# Mutating a minibinder against a cyanovirin-N domain

The site considered here, on a cyanovirin-N domain-containing protein from leotiomyceta, poses a mixed chemical problem. Its short strands and loops place positively charged side chains beside aromatic rings, isoleucines and exposed backbone. A binder must cover the nonpolar patches while replacing the hydrogen bonds that polar groups would otherwise make with water. All structures and binding outcomes below are computed, and none has been measured.

Target sequence: MHFATTLFAAVLALLPSVQAEIPSGNWMQLDCYVGYVYKDGQLLDTNHNLHYDWQLTAQACNNNYASSVAKYSIGRGRCIAYTSDGLNGADWWENCKKQAQNGWYDVDRITGDVVINGSPYKAYDAEGRGY

Starting 88-residue binder: MKSNKYEVKVGKYTVIVDLDDKDKERPEPYIGPFIGYKMRKSGDLNQLVKDLITLYLYDNEGLTYKEADKLVEESVKNKKITVKRLED

Each design is made from, and compared with, the parent sequence, meaning the best one so far. Mutations are always in the binder, and residues of the target are marked as such.

## 1. R26F, P29I and Y37L

All three mutations fall in loops. R26 lies against target R76 and hydrogen-bonds to the backbone of target G75, Y37 touches target I110, and P29 has no steady partner. Against the parent sequence, this design likely loses heavily on binding. No reliable bound structure emerges. Phenylalanine cannot supply arginine's hydrogen bond, but the other mutations may share the blame.

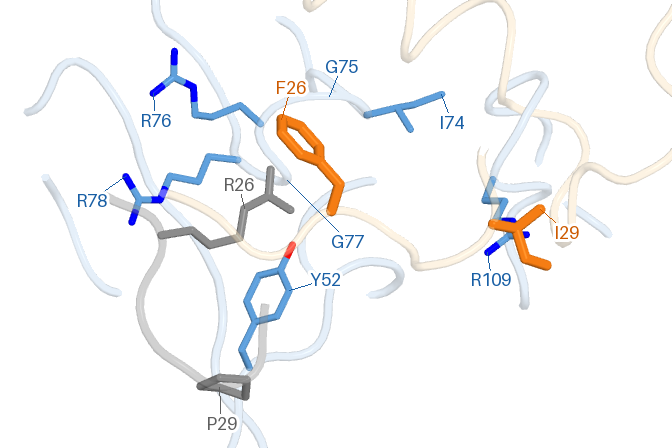
R26F and P29I overlaid on the parent pose near target Y52, G75 and R76, with old side chains gray, new ones orange and target residues blue. Dashes in these pictures mark polar contacts in a single prediction; some don't hold up in repeat predictions, and the text doesn't count them.

## 2. P27Q, L55W and D69I

Loop residue P27 has no regular contact, while L55 in helix 1 covers target G75 and R76. D69 in helix 2 forms a salt bridge with target K71 and a hydrogen bond with target Y82. Once these mutations are in the sequence, predicted affinity is much lower. The binder's placement becomes uncertain, perhaps because isoleucine leaves those polar groups unpaired or tryptophan crowds the target loop.

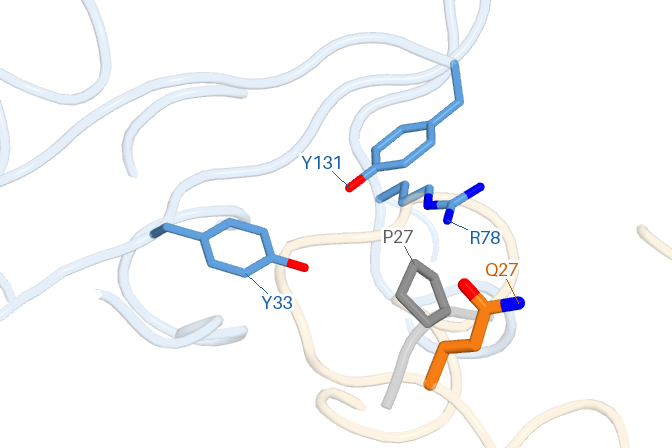
P27Q overlaid on the parent pose near target Y33, R78 and Y131.

## 3. K66E

K66, in helix 2, rests against target Y82. With this mutation alone, predicted binding goes down sharply, and no convincing complex forms. Lysine's long hydrocarbon stem may suit the ring better than glutamate's shorter one. The new negative charge could also repel the binder's own D69, one turn away.

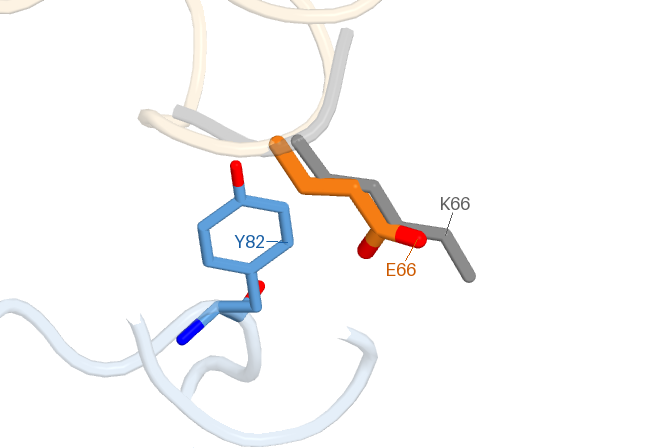
K66E beside target Y82.

## 4. P33K, K66E and D69A

P33 is a loop residue with no steady partner. K66 and D69 both meet target Y82, and D69 also pairs with target K71. With these mutations introduced, computed affinity falls steeply, and the pose is unresolved. K66E is damaging alone, so little can be learned about the other two, except that they do not rescue it.

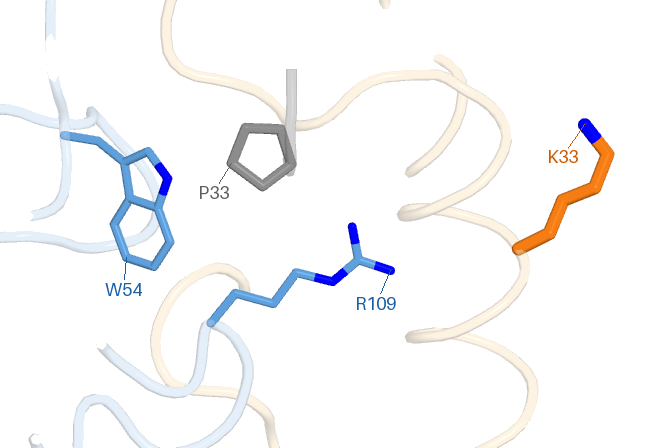
P33K overlaid on the parent pose near target W54 and R109.

## 5. I31E

I31 sits in a loop and makes no lasting contact with the target. Against the parent sequence, I31E likely wins on binding by a wide margin, and it is carried forward. The glutamate has no steady partner either, so its contacts do not explain the gain. It may favor a different loop shape or complement the site's positive charges from a distance. In this new parent, R26 lies against target Y52 and F34 against target R109.

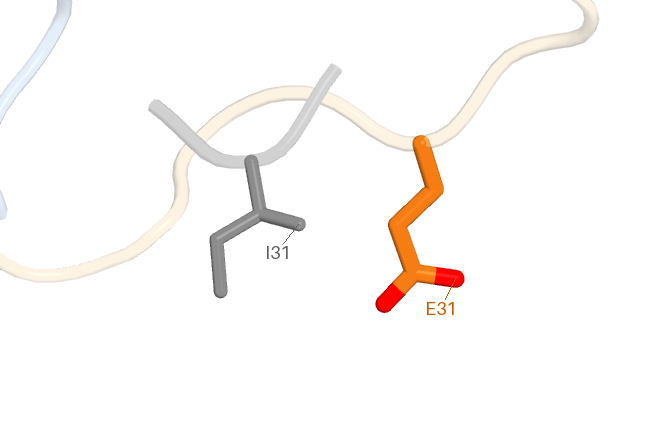
I31E with the old binder overlaid on the new pose and no target residue close enough to draw.

## 6. R26I, F34W and Y65E

Loop residues R26 and F34 touch target Y52 and R109, respectively, while Y65 in helix 2 spans target I80 and Y82. Once all three are replaced, expected affinity is far lower. No dependable pose results. Glutamate is plausibly a poor cover for the nonpolar patch under Y65, although its effect is not isolated.

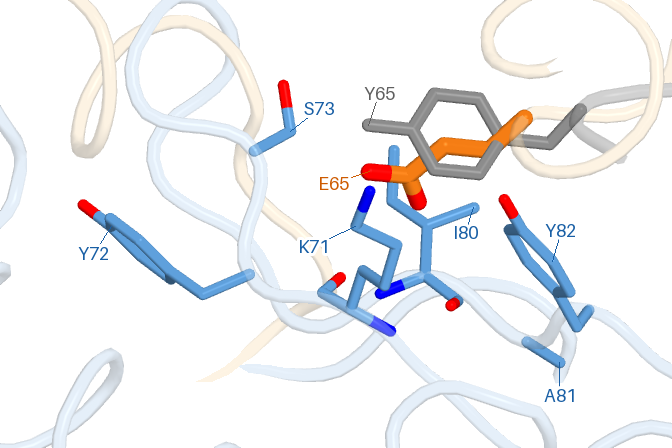
Y65E overlaid on the parent pose near target K71, I80 and Y82.

## 7. D51I, Y58L, Y65W and D69N

In helix 1, D51 hydrogen-bonds to target S73 and the backbone of target I74 and G75, and Y58 touches target I80. In helix 2, Y65 covers target I80 and Y82, and D69 pairs with target K71 and Y82. Predicted binding drops greatly with this combination, leaving no credible pose. Removing both carboxylates may sacrifice the polar contacts that position the helices.

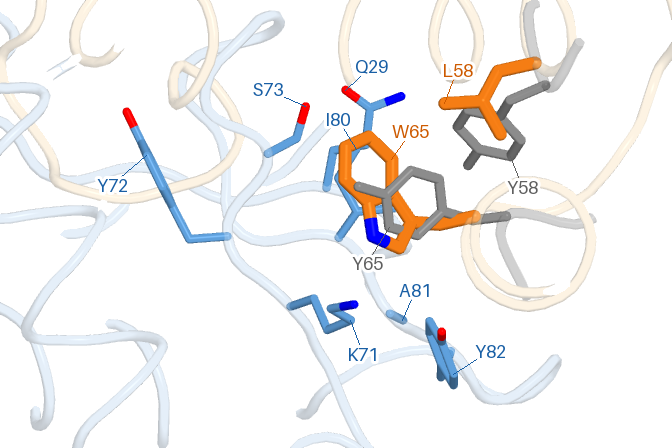
Y65W and Y58L overlaid on the parent pose near target I80 and Y82.

## 8. F34W, Q47R, Y58A and D69P

F34, Q47 in helix 1, and Y58 touch target R109, I74 and I80, respectively, while D69 bridges to target K71. With these mutations introduced, modelled affinity falls a long way, and the binder finds no well-defined position. Proline removes the charge pair and could distort helix 2, while alanine offers target I80 little cover. Any of the four may contribute.

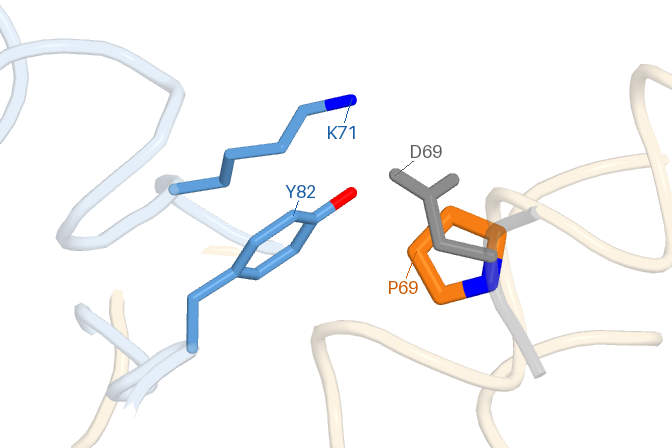
D69P overlaid on the parent pose near target K71 and Y82.

## 9. R26F

Loop residue R26, which leans on target Y52, is now mutated alone. Against the parent sequence, R26F likely loses badly on binding. The complex cannot be placed with confidence. An aromatic ring might seem a natural neighbor for tyrosine, but the position appears to need arginine's reach or its guanidinium group.

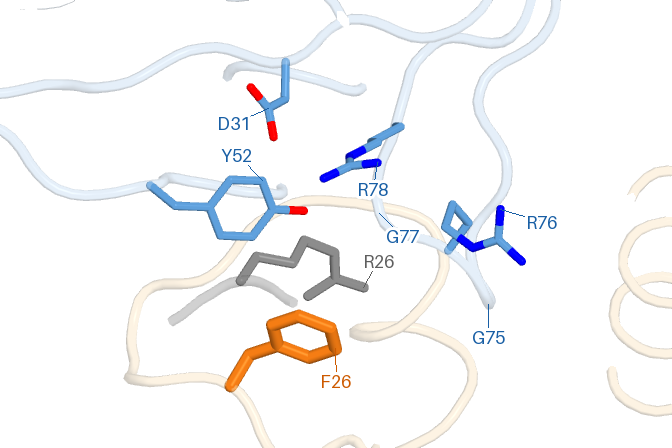
R26F overlaid on the parent pose near target Y52, G75 and R76.

## 10. R26K, Y56F and K80P

R26 contacts target Y52, whereas Y56 in helix 1 and loop residue K80 have no regular target partners. Once these mutations are present, predicted affinity is much lower. K26 still reaches target Y52, but the binder shifts, separating F34 from target R109, N46 from target I110 and Q47 from target I74. Keeping the positive charge at 26 is not enough here, though the other mutations could cause the shift by altering the fold.

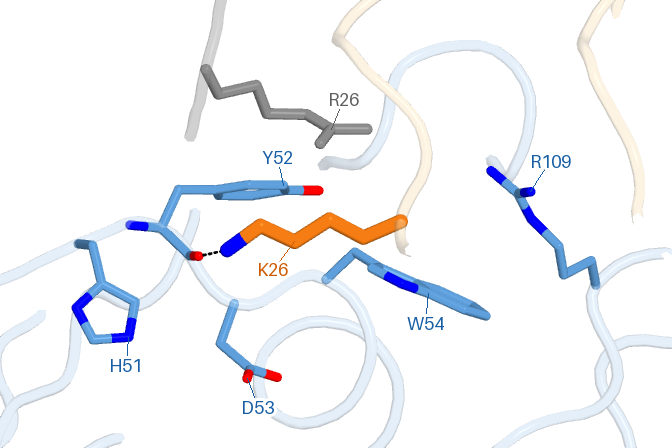
R26K near target Y52, W54 and R109, with the old binder overlaid on the new pose.

## 11. D69F

D69 in helix 2 makes a salt bridge to target K71 and both touches and hydrogen-bonds to target Y82. With this single mutation, computed binding goes down severely, and no trustworthy pose remains. Phenylalanine could lie against a tyrosine but replaces neither polar interaction. This suggests a need for the carboxylate, consistent with the earlier designs carrying isoleucine, alanine, asparagine or proline here.

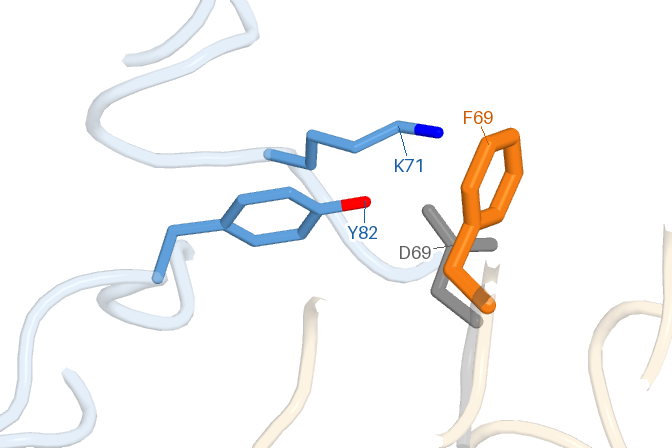
D69F overlaid on the parent pose near target K71 and Y82.

## 12. R26N

This mutation shortens the loop side chain that meets target Y52. With R26N introduced, predicted affinity falls sharply, and the binding arrangement is unclear. Asparagine is polar but short and neutral. Together with R26F, it suggests that neither hydrogen-bonding ability nor a flat surface alone can stand in for arginine.

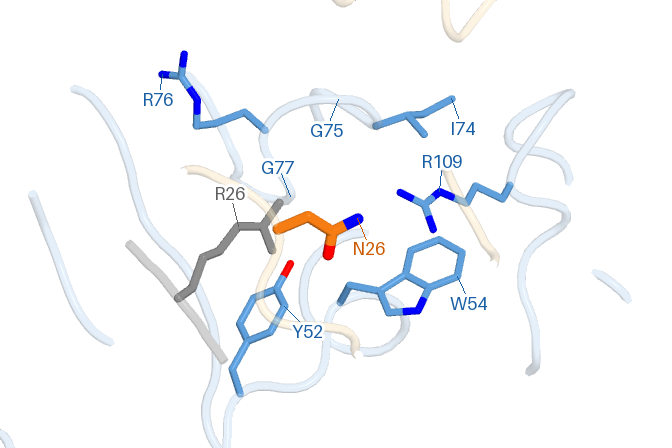
R26N overlaid on the parent pose near target Y52, W54 and R76.

## 13. R26Q, F34W, D51N and L52M

R26 and F34 contact target Y52 and R109, respectively. In helix 1, D51 hydrogen-bonds along target S73 to G75, and L52 only grazes target G75. Against the parent sequence, this design likely binds far more weakly. It yields no reliable complex. Another loss of R26 could suffice, and asparagine at 51 may also accept hydrogen bonds less strongly than aspartate.

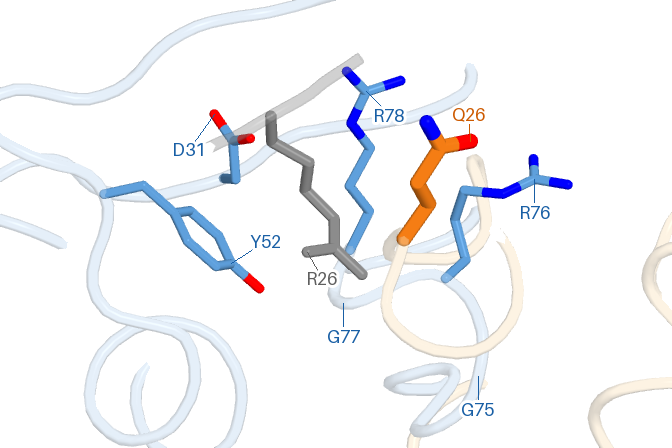
R26Q overlaid on the parent pose near target Y52, G75 and R76.

## 14. E25S, L55Y and K66S

Loop residue E25 brushes target R78, L55 covers target G75 and R76, and K66 lies along target Y82. Once these mutations are made, expected affinity is greatly reduced, with no settled pose. Tyrosine may be too large at 55, and serine too short at 66, but the effects cannot be separated.

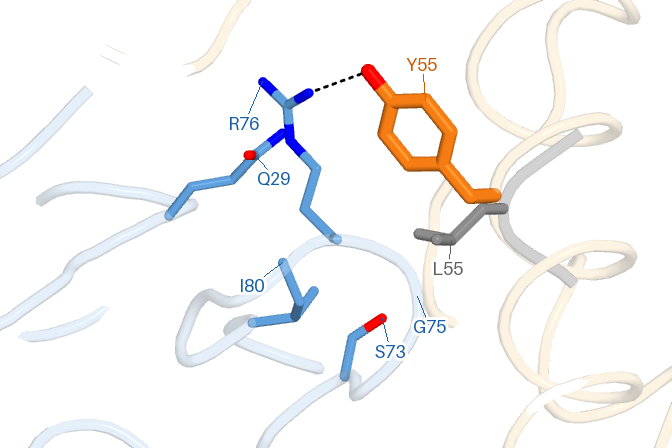
L55Y near target S73, G75, R76 and I80.

## 15. P29M, Y37I, N46M and D51Y

In the loops, P29 skims target Y52, Y37 has no steady contact, and N46 touches target I110. D51 holds target S73 and the adjoining backbone. Predicted binding goes down steeply with this set, and the pose is indeterminate. A bulky ring at 51 probably cannot reproduce aspartate's compact hydrogen bonding, although that position is never mutated alone.

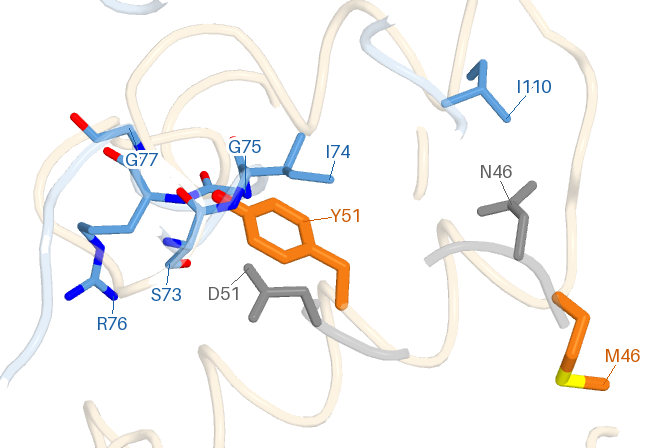
D51Y and N46M overlaid on the parent pose near target S73, I74, G75 and I110.

## 16. G32I, I35L and R40K

None of these loop residues contacts the target consistently. With the three mutations introduced, predicted affinity rises clearly, and all are carried forward. The new residues also lack steady partners, but their neighbors rearrange. R26 regains its hydrogen bond to the backbone of target G75, Y30 meets target W54 and hydrogen-bonds to target Y72, and F34 leaves target R109. The benefit appears indirect, perhaps because replacing a flexible glycine restricts the loop, though no single mutation can be credited.

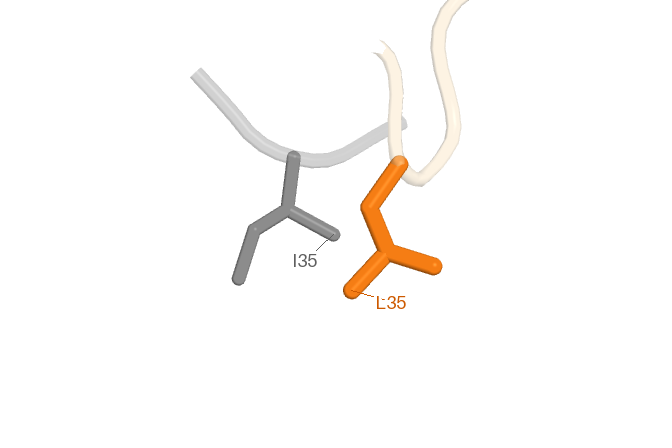
I35L, with no target residue close enough to draw.

## 17. P29G, F34E, Q47K and K70E

P29 and F34 in the loop and K70 in helix 2 have no steady partners in this parent, while Q47 touches target I74 and T111. Against the parent sequence, this design likely wins by a clear margin, and it becomes the new parent. E34 lies against target R109 and I110, forming a salt bridge with the arginine. K47 hydrogen-bonds to the backbone of target T111, E70 grazes target Y82, and G29 stays free. The added polar contacts are a plausible source of the shared gain.

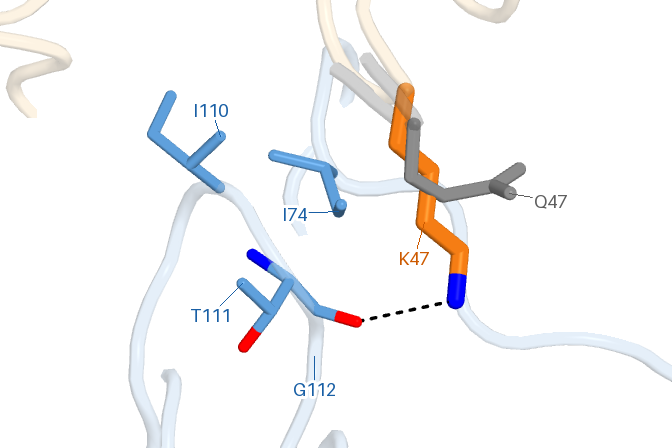
Q47K near target I74, I110, T111 and G112.

## 18. R26I, E28M, K66I and D69W

R26 engages target G75 and R76, and nearby E28 lightly touches target Y52. K66 rests on target Y82, with a hydrogen bond between their backbones, and D69 pairs with target K71 and Y82. Once these four become nonpolar, computed affinity is far lower. No convincing pose survives, presumably because hydrophobic bulk cannot replace the polar contacts at positions already found sensitive.

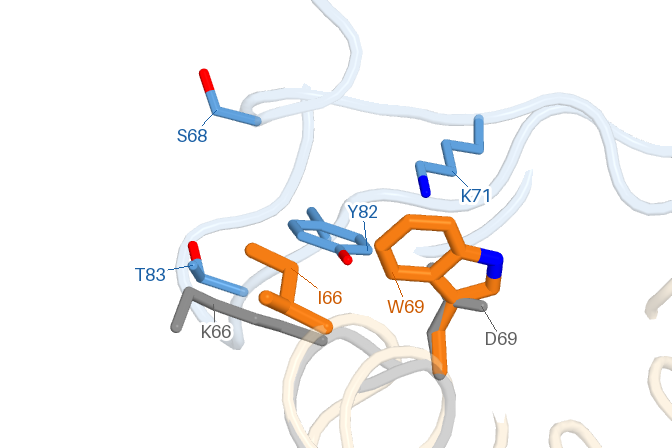
D69W and K66I overlaid on the parent pose near target K71, Y82 and T83.

## 19. E34Q

Loop residue E34 touches target I110 and forms a salt bridge with target R109. Glutamine keeps its shape but removes its charge, and predicted binding goes down sharply. Q34 holds no steady contact, E25 loses target R76 and R78, and Y30 loses its hydrogen bond to target Y72. The charge pair therefore seems to secure the wider loop in this sequence, although earlier parents adopt a pose without it.

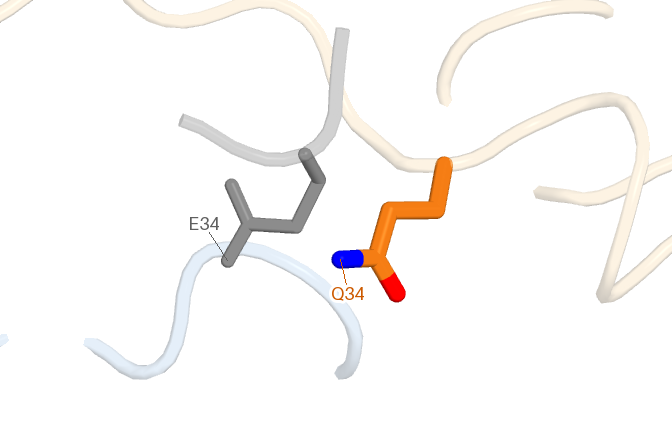
E34Q with the old binder overlaid on the new pose and no target residue close enough to draw.

## What the predictions favor

The best overall is design 17, which carries P29G, I31E, G32I, F34E, I35L, R40K, Q47K and K70E. Its interface is confidently modelled, and it is predicted to bind far better than the starting design.

Final sequence: MKSNKYEVKVGKYTVIVDLDDKDKERPEGYEIPELGYKMKKSGDLNKLVKDLITLYLYDNEGLTYKEADELVEESVKNKKITVKRLED

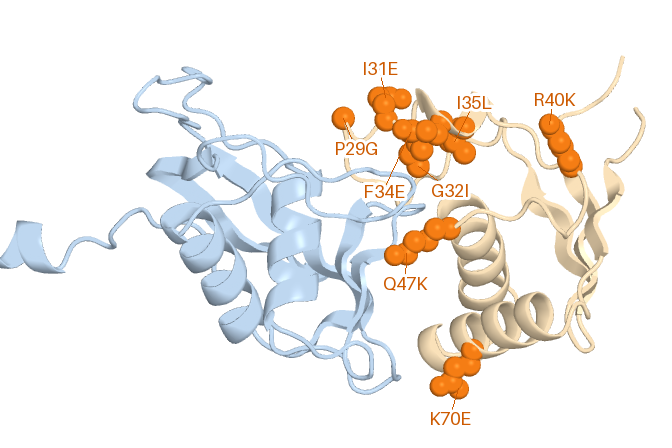
The final complex, with the target pale blue, the binder pale orange and side chains that differ from the start as orange spheres.

The predictions favor acidic side chains facing the target's positive charges. Single mutations support E34 opposite target R109 and D69 opposite target K71 and Y82, while the final structure also pairs D23 and D59 with target R76. Other single mutations favor arginine at 26, beside target G75 and R76, lysine at 66 along target Y82, and glutamate at 31, whose backbone now hydrogen-bonds to target R109.

The remaining preferences rest on modelled contacts and combined mutations. Compact D51 hydrogen-bonds along target S73 to G75, and K47 reaches the backbone of target T111. L48 covers target I74 and I110, while I32 and L55 lie over target G75. Y58 and Y65 cover target I80, and Y30 fits among target Y52, W54 and Y72.

The predictions argue against neutralizing E34, replacing R26, reversing the charge at 66, or trading the aspartates at 51 and 69 for hydrophobic bulk. They favor keeping the established contacts and exploring the loop beside them, where every improved design changes residues that had no steady hold on the target.